A phenylalanine on a helix, flanked by isoleucines, marks the site on this target, a heavy metal-binding domain-containing protein from Cellvibrionales. The binder is a nanobody, numbered sequentially along its chain. All structures here are computed, and whether a change strengthens or weakens binding is a prediction that no measurement has checked.

Target sequence: MPFITDAQFADRTILRTIGVVQGSTVRSKSLPAELSSDHVTLPGAELVTFTADLSEARSQAVDRMKIQAFIQGANAVVSTHFNTSMIDLGATEILVYGTAVIVASPTI

Starting nanobody: QVQLQESGGGLVQAGGSLRLSCVASGRFSDDWSTVWFRQAPGKERKFVAAIRRKRTLYAESVKGRFTISRDNAKNTVHLQMNSLKPEDTAVYYCHSVPRNGLNQYWGKGTQVTVSS

Computed backbone of the complex, before any changes:
């Protein structure tokens, strides 16, 4: 199922607007291995474990949005937005939302 | 009221195959969405595959290895799992949602274990 940030596809026509769809996940994180006592972390260095964990969380939020769209009979999502928030207890929310639509097959 | 029963789980070696089935006790319309989820110990339940009418959706981690299909005559949805990996080890749940979304149905789950 394609999803895009724009309101329309360049090569496909929107036949029907279904409605708003969303997916979210909330993650609690341990201290990453790069910040263990045996290592020196320079200012501005990449925290690779956090990058990997947040990437996986985004993929899960996207899957949750796609399933909501699929259940409603959509075959695409447009106007997609991502939001990352720190919440109480040191948890992080990843939210994705967009507009579920039915698109035609691409023209040749 | 619809009840769902998963079957076909078991122990298999890496690279092997299993075929899961989700049988409904009532009649399904092809307009119902059926979704397979899986849950590894200590992890959250994750999407695997979905089917509605002739449309399918797959998680990226299973694309090309798993195939979801429906037999409307038997009120059954199948998940063919090929090229199984140890990371596919989980309890697999069937979830069905009618088009109106008012009644949602879950199975009890079937264990899939993939050994190295």

At the start, the binder's CDR2 residues Ala50, Arg52, Arg55 and Leu57 gather around target Phe70. Ser33 and Val97 meet target Ile71, while framework Phe37 and Phe47 cover target Ile67. Binder Glu44 and Lys46 form salt bridges with target Arg27 and Glu56, respectively. Each step alters the best design so far, called the parent, and is compared with it.

With Ala50→Val and Arg52→Met, the nanobody is predicted to bind much more weakly. Both original residues lie against target Phe70, and the variant has no reliable placement. Valine may crowd the ring, or methionine may be a poor substitute for arginine, whose flat, charged tip suits aromatic neighbours.

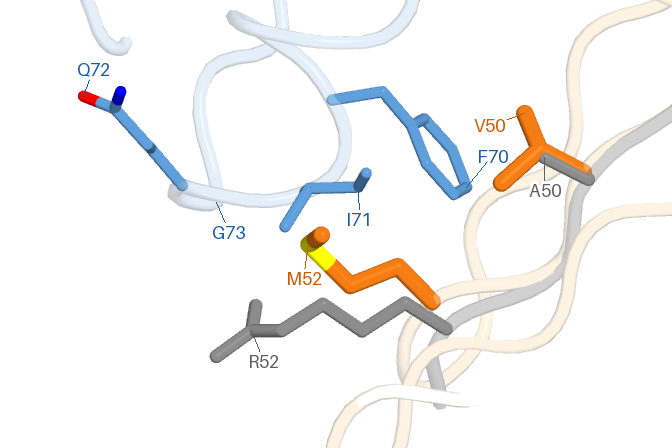
Ala50→Val and Arg52→Met near target Phe70 and Ile71, with the variant laid onto the parent's pose (old side chains gray, new ones orange, target residues blue). Dashes in these pictures mark polar contacts in a single prediction; the text follows the consensus of the predictions, so the two can differ.

Ser33→Asp in CDR1 and Val97→Thr in CDR3 also give much weaker predicted binding. Both positions touch target Ile71 in the parent, but the new complex cannot be modelled with confidence. A charge and a hydroxyl are plausibly costly to bury against an isoleucine.

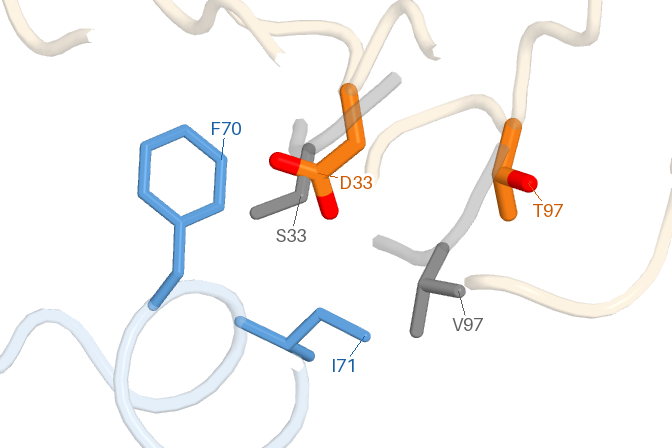
Ser33→Asp and Val97→Thr beside target Phe70 and Ile71.

The variant carrying Tyr58→Phe and Gly101→Phe is predicted to bind more tightly and becomes the parent. Position 58 makes no lasting contact either way. Where glycine offered no side chain, Phe101 in CDR3 now rests on target Gln68, Ile71 and Gln72. Binder Arg99 also settles against Gln72 and hydrogen-bonds to its backbone. This wider coverage of the helix may help, though neither change is tested alone.

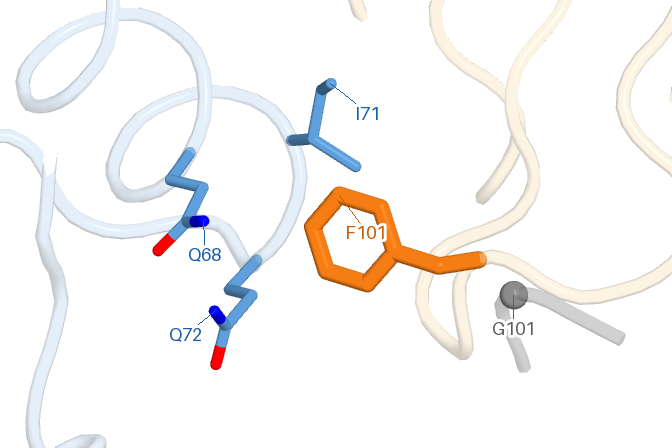
Gly101→Phe with target Gln68, Ile71 and Gln72.

Val97→Ile is expected to weaken binding. Isoleucine still meets target Ile71, but binder Arg99 leaves Gln72, giving up its packing and hydrogen bond, and also moves away from the like-charged target Arg16. The extra carbon may nudge CDR3 out of position.

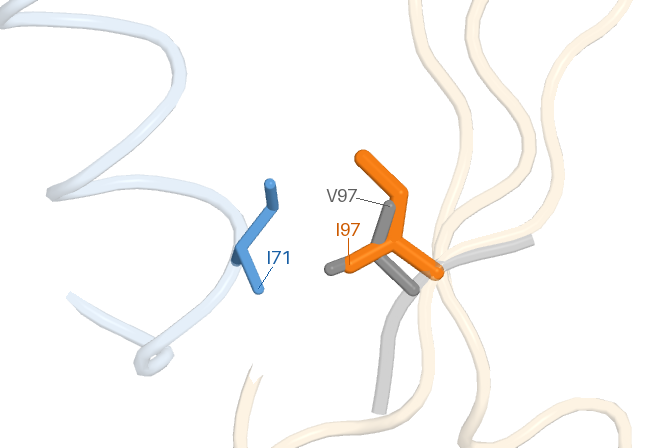
Val97→Ile next to target Ile71.

Combining Ala50→Pro with Ile51→Phe yields a design predicted to bind much more weakly. Position 50 stays against target Phe70, and position 51 still only grazes it. The losses lie elsewhere: binder Glu44 gives up a salt bridge to target Arg64, Arg55 leaves target Asn75, and Leu57 leaves target Lys66. Proline or the bulky ring may distort the strand leading into CDR2.

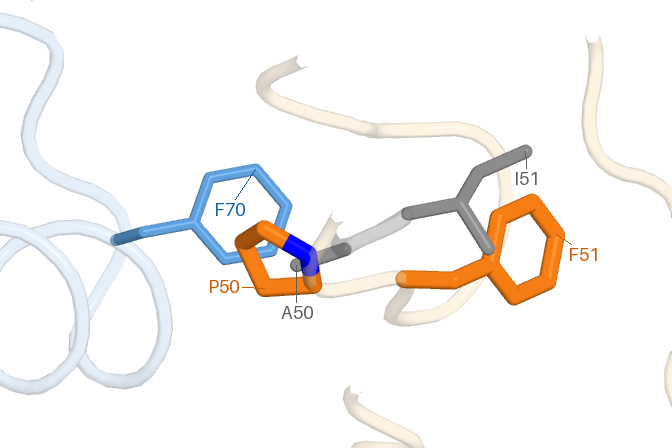
Ala50→Pro and Ile51→Phe near target Phe70.

Ser33→Asp paired with Leu57→Gln is predicted to bind much more weakly. In the parent, Ser33 touches target Ile71 and Leu57 spans target Lys66, Ile67 and Phe70. No dependable pose emerges, perhaps because both replacements bring more polar groups to a largely greasy surface.

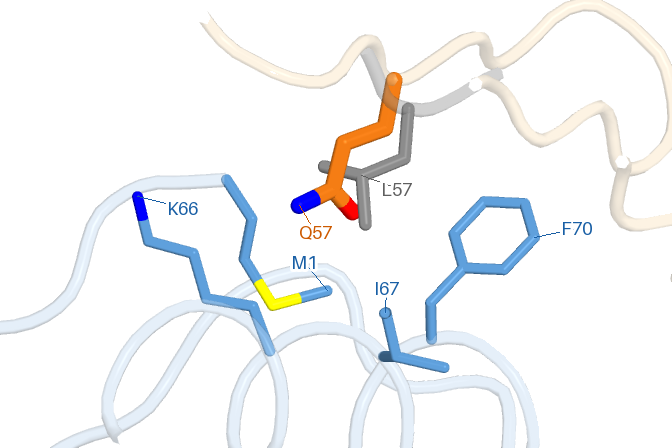
Leu57→Gln among target Met1, Lys66, Ile67 and Phe70.

For Ser33→Gln with Arg52→Pro, predicted binding is again much weaker. The model cannot place this variant securely, so the fate of the contacts with target Ile71 and Phe70 is unknown. Glutamine needs more room than serine, while proline removes arginine's reach and constrains the backbone.

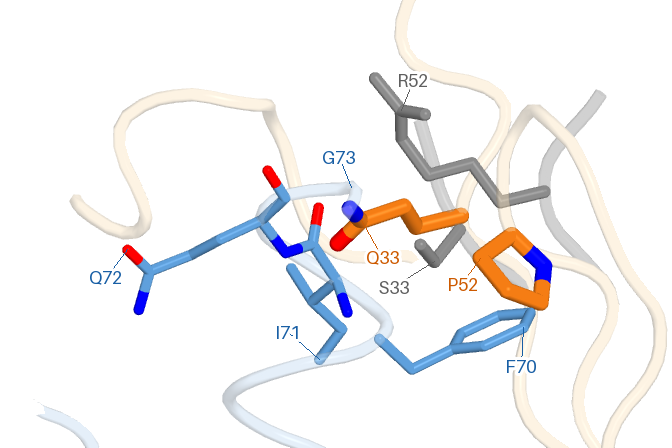
Ser33→Gln and Arg52→Pro near target Phe70 and Ile71, with the variant laid onto the parent's pose.

Arg52→Phe and Arg99→Asp together are expected to weaken binding greatly. The original arginines engage target Phe70 and Gln72, respectively, and without them the docking is uncertain. An acid at 99 might seem suited to nearby target Arg16, but no benefit shows in this pairing.

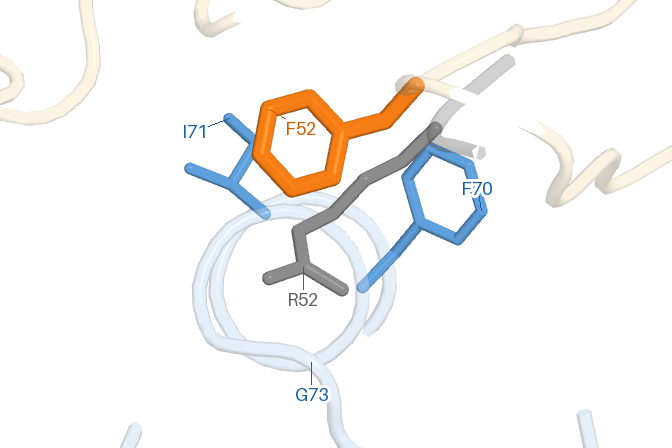
Arg52→Phe by target Phe70, Ile71 and Gly73.

With Ser33→Asp and Leu57→Phe, the design is predicted to bind much more weakly. No trustworthy arrangement replaces the parent's contacts with target Lys66, Ile67, Phe70 and Ile71. Position 57 stays hydrophobic this time, so suspicion falls on the recurring aspartate, although the rigid ring could also fit badly.

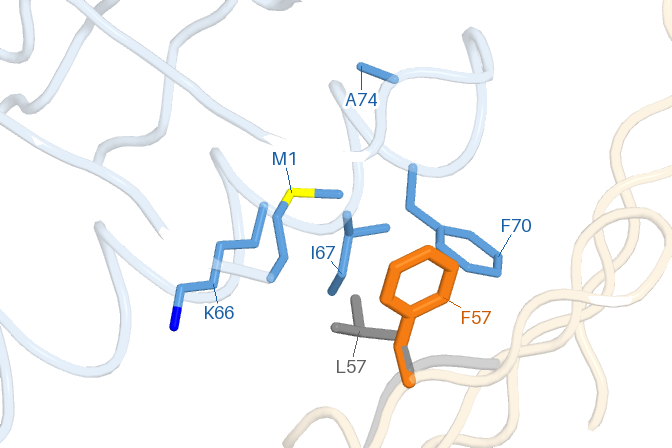
Leu57→Phe near target Lys66, Ile67 and Phe70, with the variant laid onto the parent's pose.

Phe28→Leu in CDR1 is predicted to bind more tightly and is carried forward. Neither side chain holds a contact with the target, and the only interface difference is that binder Arg55 stops touching target Asn75. The contacts do not explain the gain.

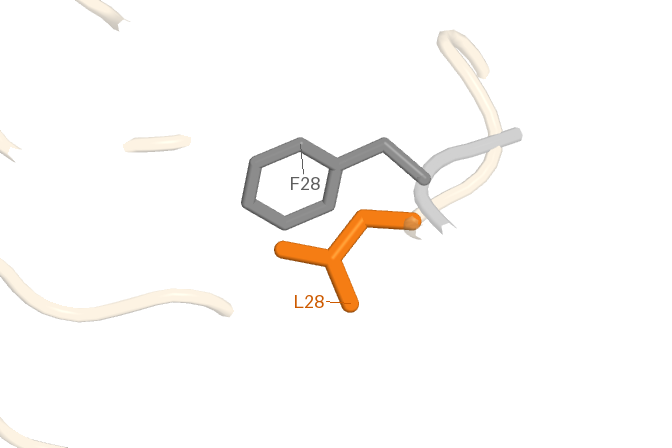
Phe28→Leu, with no target residue close enough to draw.

Val97→Phe together with Phe101→Tyr gives much weaker predicted binding. Phe97 still touches target Ile71, and binder Arg55 gains contact with target Gly73, but Tyr101 loses the hold on Gln68, Ile71 and Gln72. As with isoleucine, extra bulk at 97 may displace CDR3, though tyrosine's hydroxyl could contribute.

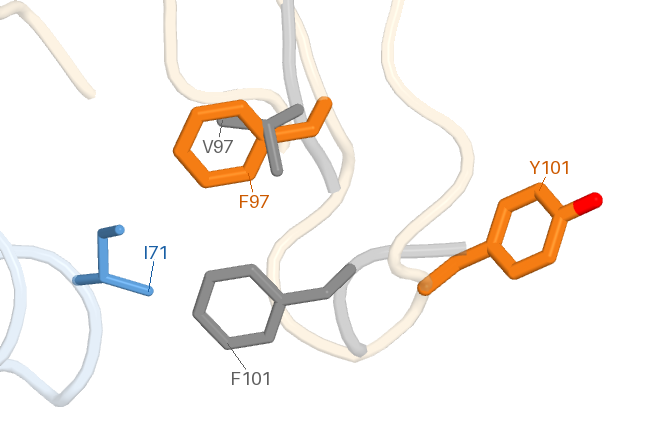
Val97→Phe and Phe101→Tyr near target Ile71, with the parent laid onto the new pose.

The combination of Ser33→Asp and Pro98→Tyr is predicted to bind much more weakly. Asp33 presses on target Ile71, which serine only brushes in this parent, and Tyr98 loses proline's faint contact there. Binder Arg55 gains a hydrogen bond to the backbone of target Phe70 and contact with Gly73, but Val97 leaves Ile71 and Phe101 leaves Gln72. A carboxylate seems a poor exchange for valine as the isoleucine's partner.

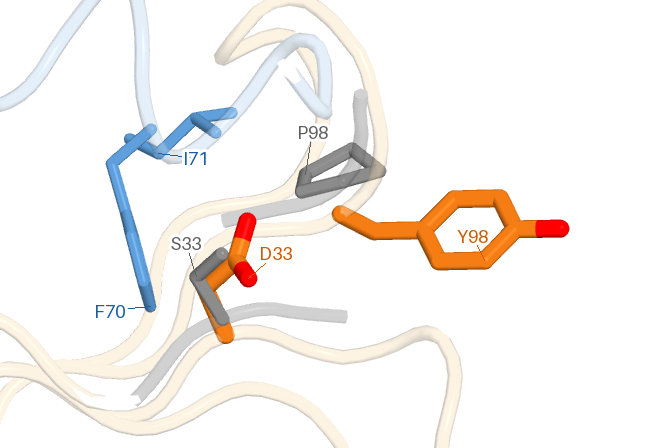
Ser33→Asp and Pro98→Tyr beside target Phe70 and Ile71.

Leu57→Lys with Phe101→Val is also expected to bind much more weakly. The changes replace hydrophobic contacts around target Phe70 and Ile71, and the resulting pose is unreliable. Lysine would bring a positive charge near target Lys66, which may be unfavourable.

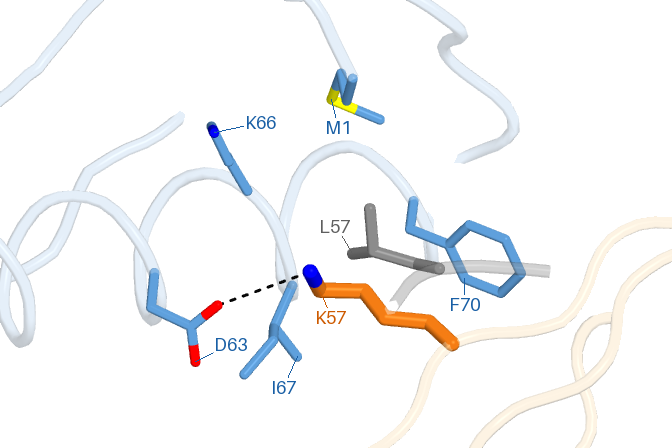
Leu57→Lys among target Asp63, Lys66, Ile67 and Phe70.

Leu57→Met and Pro98→Ser produce a design predicted to bind more tightly, and it becomes the parent. Methionine keeps leucine's contacts with target Lys66, Ile67 and Phe70 and also reaches target Met1, as leucine did in the starting design. Ser98, like proline, only skims Ile71, while binder Arg52 gains contact with target Gly73. A flexible, uncharged chain may suit position 57, but the gain belongs to the pair.

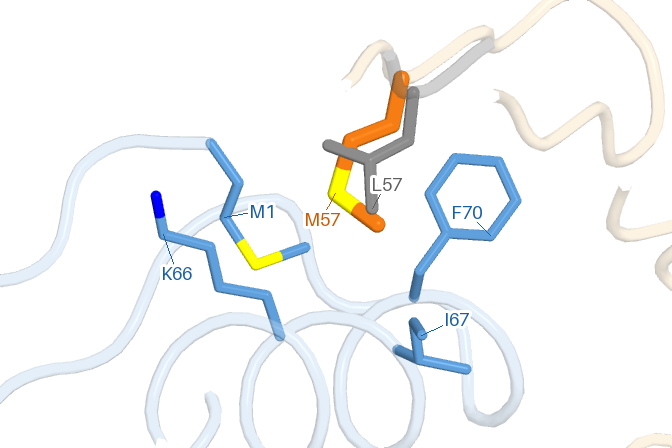
Leu57→Met with target Met1, Lys66, Ile67 and Phe70.

Phe101→Ser leaves predicted binding about the same, and the parent is kept. The ring's contacts with target Gln68, Ile71 and Gln72 shrink to a light touch on Ile71. In this background, the ring appears to contribute less than its footprint suggests.

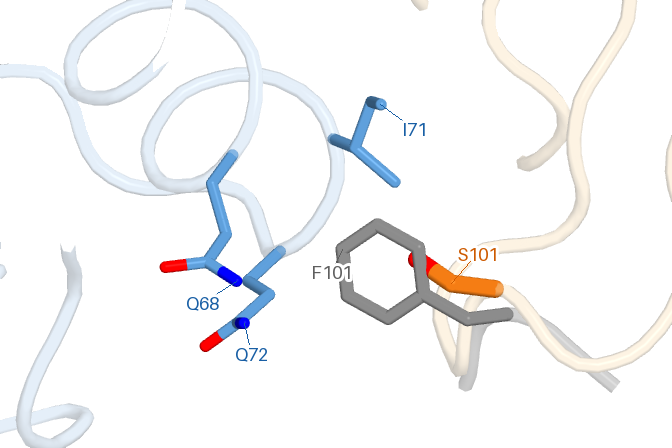
Phe101→Ser near target Gln68, Ile71 and Gln72.

Ser29→Gly makes no appreciable difference to predicted binding and is not adopted. This CDR1 position has no stable target contact with either residue. Binder Arg55 loses its hydrogen bond to the backbone of target Gly73, apparently at little cost.

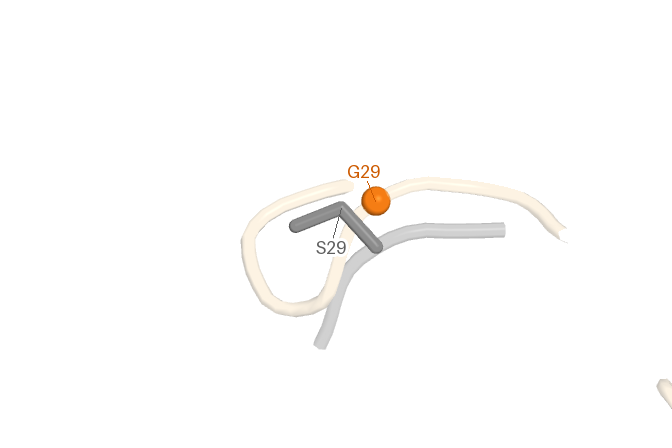
Ser29→Gly, with no target residue near enough to show.

With Ser29→Gly and Arg99→Ser, predicted binding is essentially unchanged, so the parent stands. Position 29 remains off the interface, and Ser99 only brushes target Ile71 and Gln72. Losing arginine's packing and hydrogen bond at Gln72 may be offset by relief from repulsion with target Arg16.

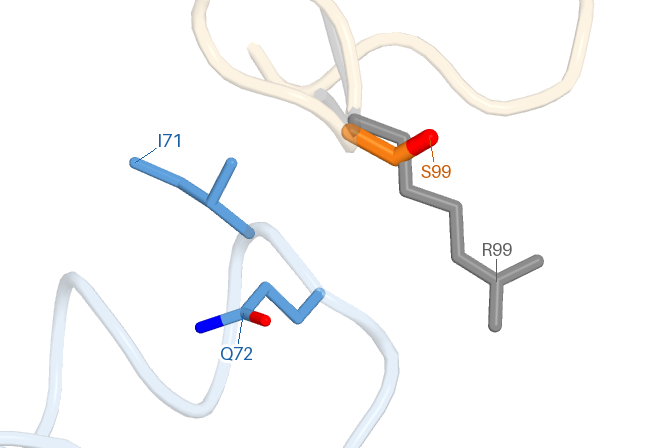
Arg99→Ser beside target Ile71 and Gln72.

The best design carries Phe28→Leu, Leu57→Met, Tyr58→Phe, Pro98→Ser and Gly101→Phe. It is predicted to bind much more tightly than the starting nanobody, with a confidently modelled interface.

Final nanobody: QVQLQESGGGLVQAGGSLRLSCVASGRLSDDWSTVWFRQAPGKERKFVAAIRRKRTMFAESVKGRFTISRDNAKNTVHLQMNSLKPEDTAVYYCHSVSRNFLNQYWGKGTQVTVSS

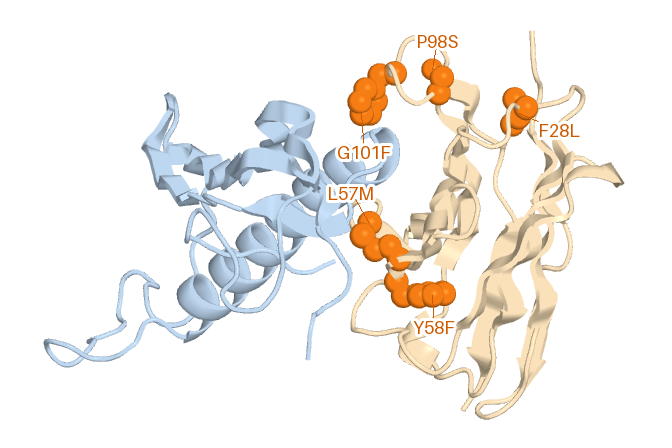
The whole final complex, with the target pale blue, the binder pale orange and side chains that differ from the start as orange spheres.

The predictions favour a binder that fits closely over target Ile67, Phe70 and Ile71. Around Phe70, they favour small Ala50, long-reaching Arg52 and a flexible hydrophobic residue at 57, methionine or leucine. At Ile71, they favour small, uncharged Ser33 and compact Val97. Binder Phe37, Phe47 and Arg55, and the salt-bridging Glu44 and Lys46, are never varied, so only their modelled contacts argue for keeping them. Positions 29, 99 and 101 appear more forgiving, accepting glycine, serine and serine, respectively. The gain from Leu28 suggests that residues away from the interface also matter.

The predictions argue against extra bulk at 97, where even isoleucine alone is unfavourable. They also discourage aspartate or glutamine at 33, replacing Ala50 or Arg52, and polar, charged or aromatic residues at 57, although each of those warnings rests on paired changes.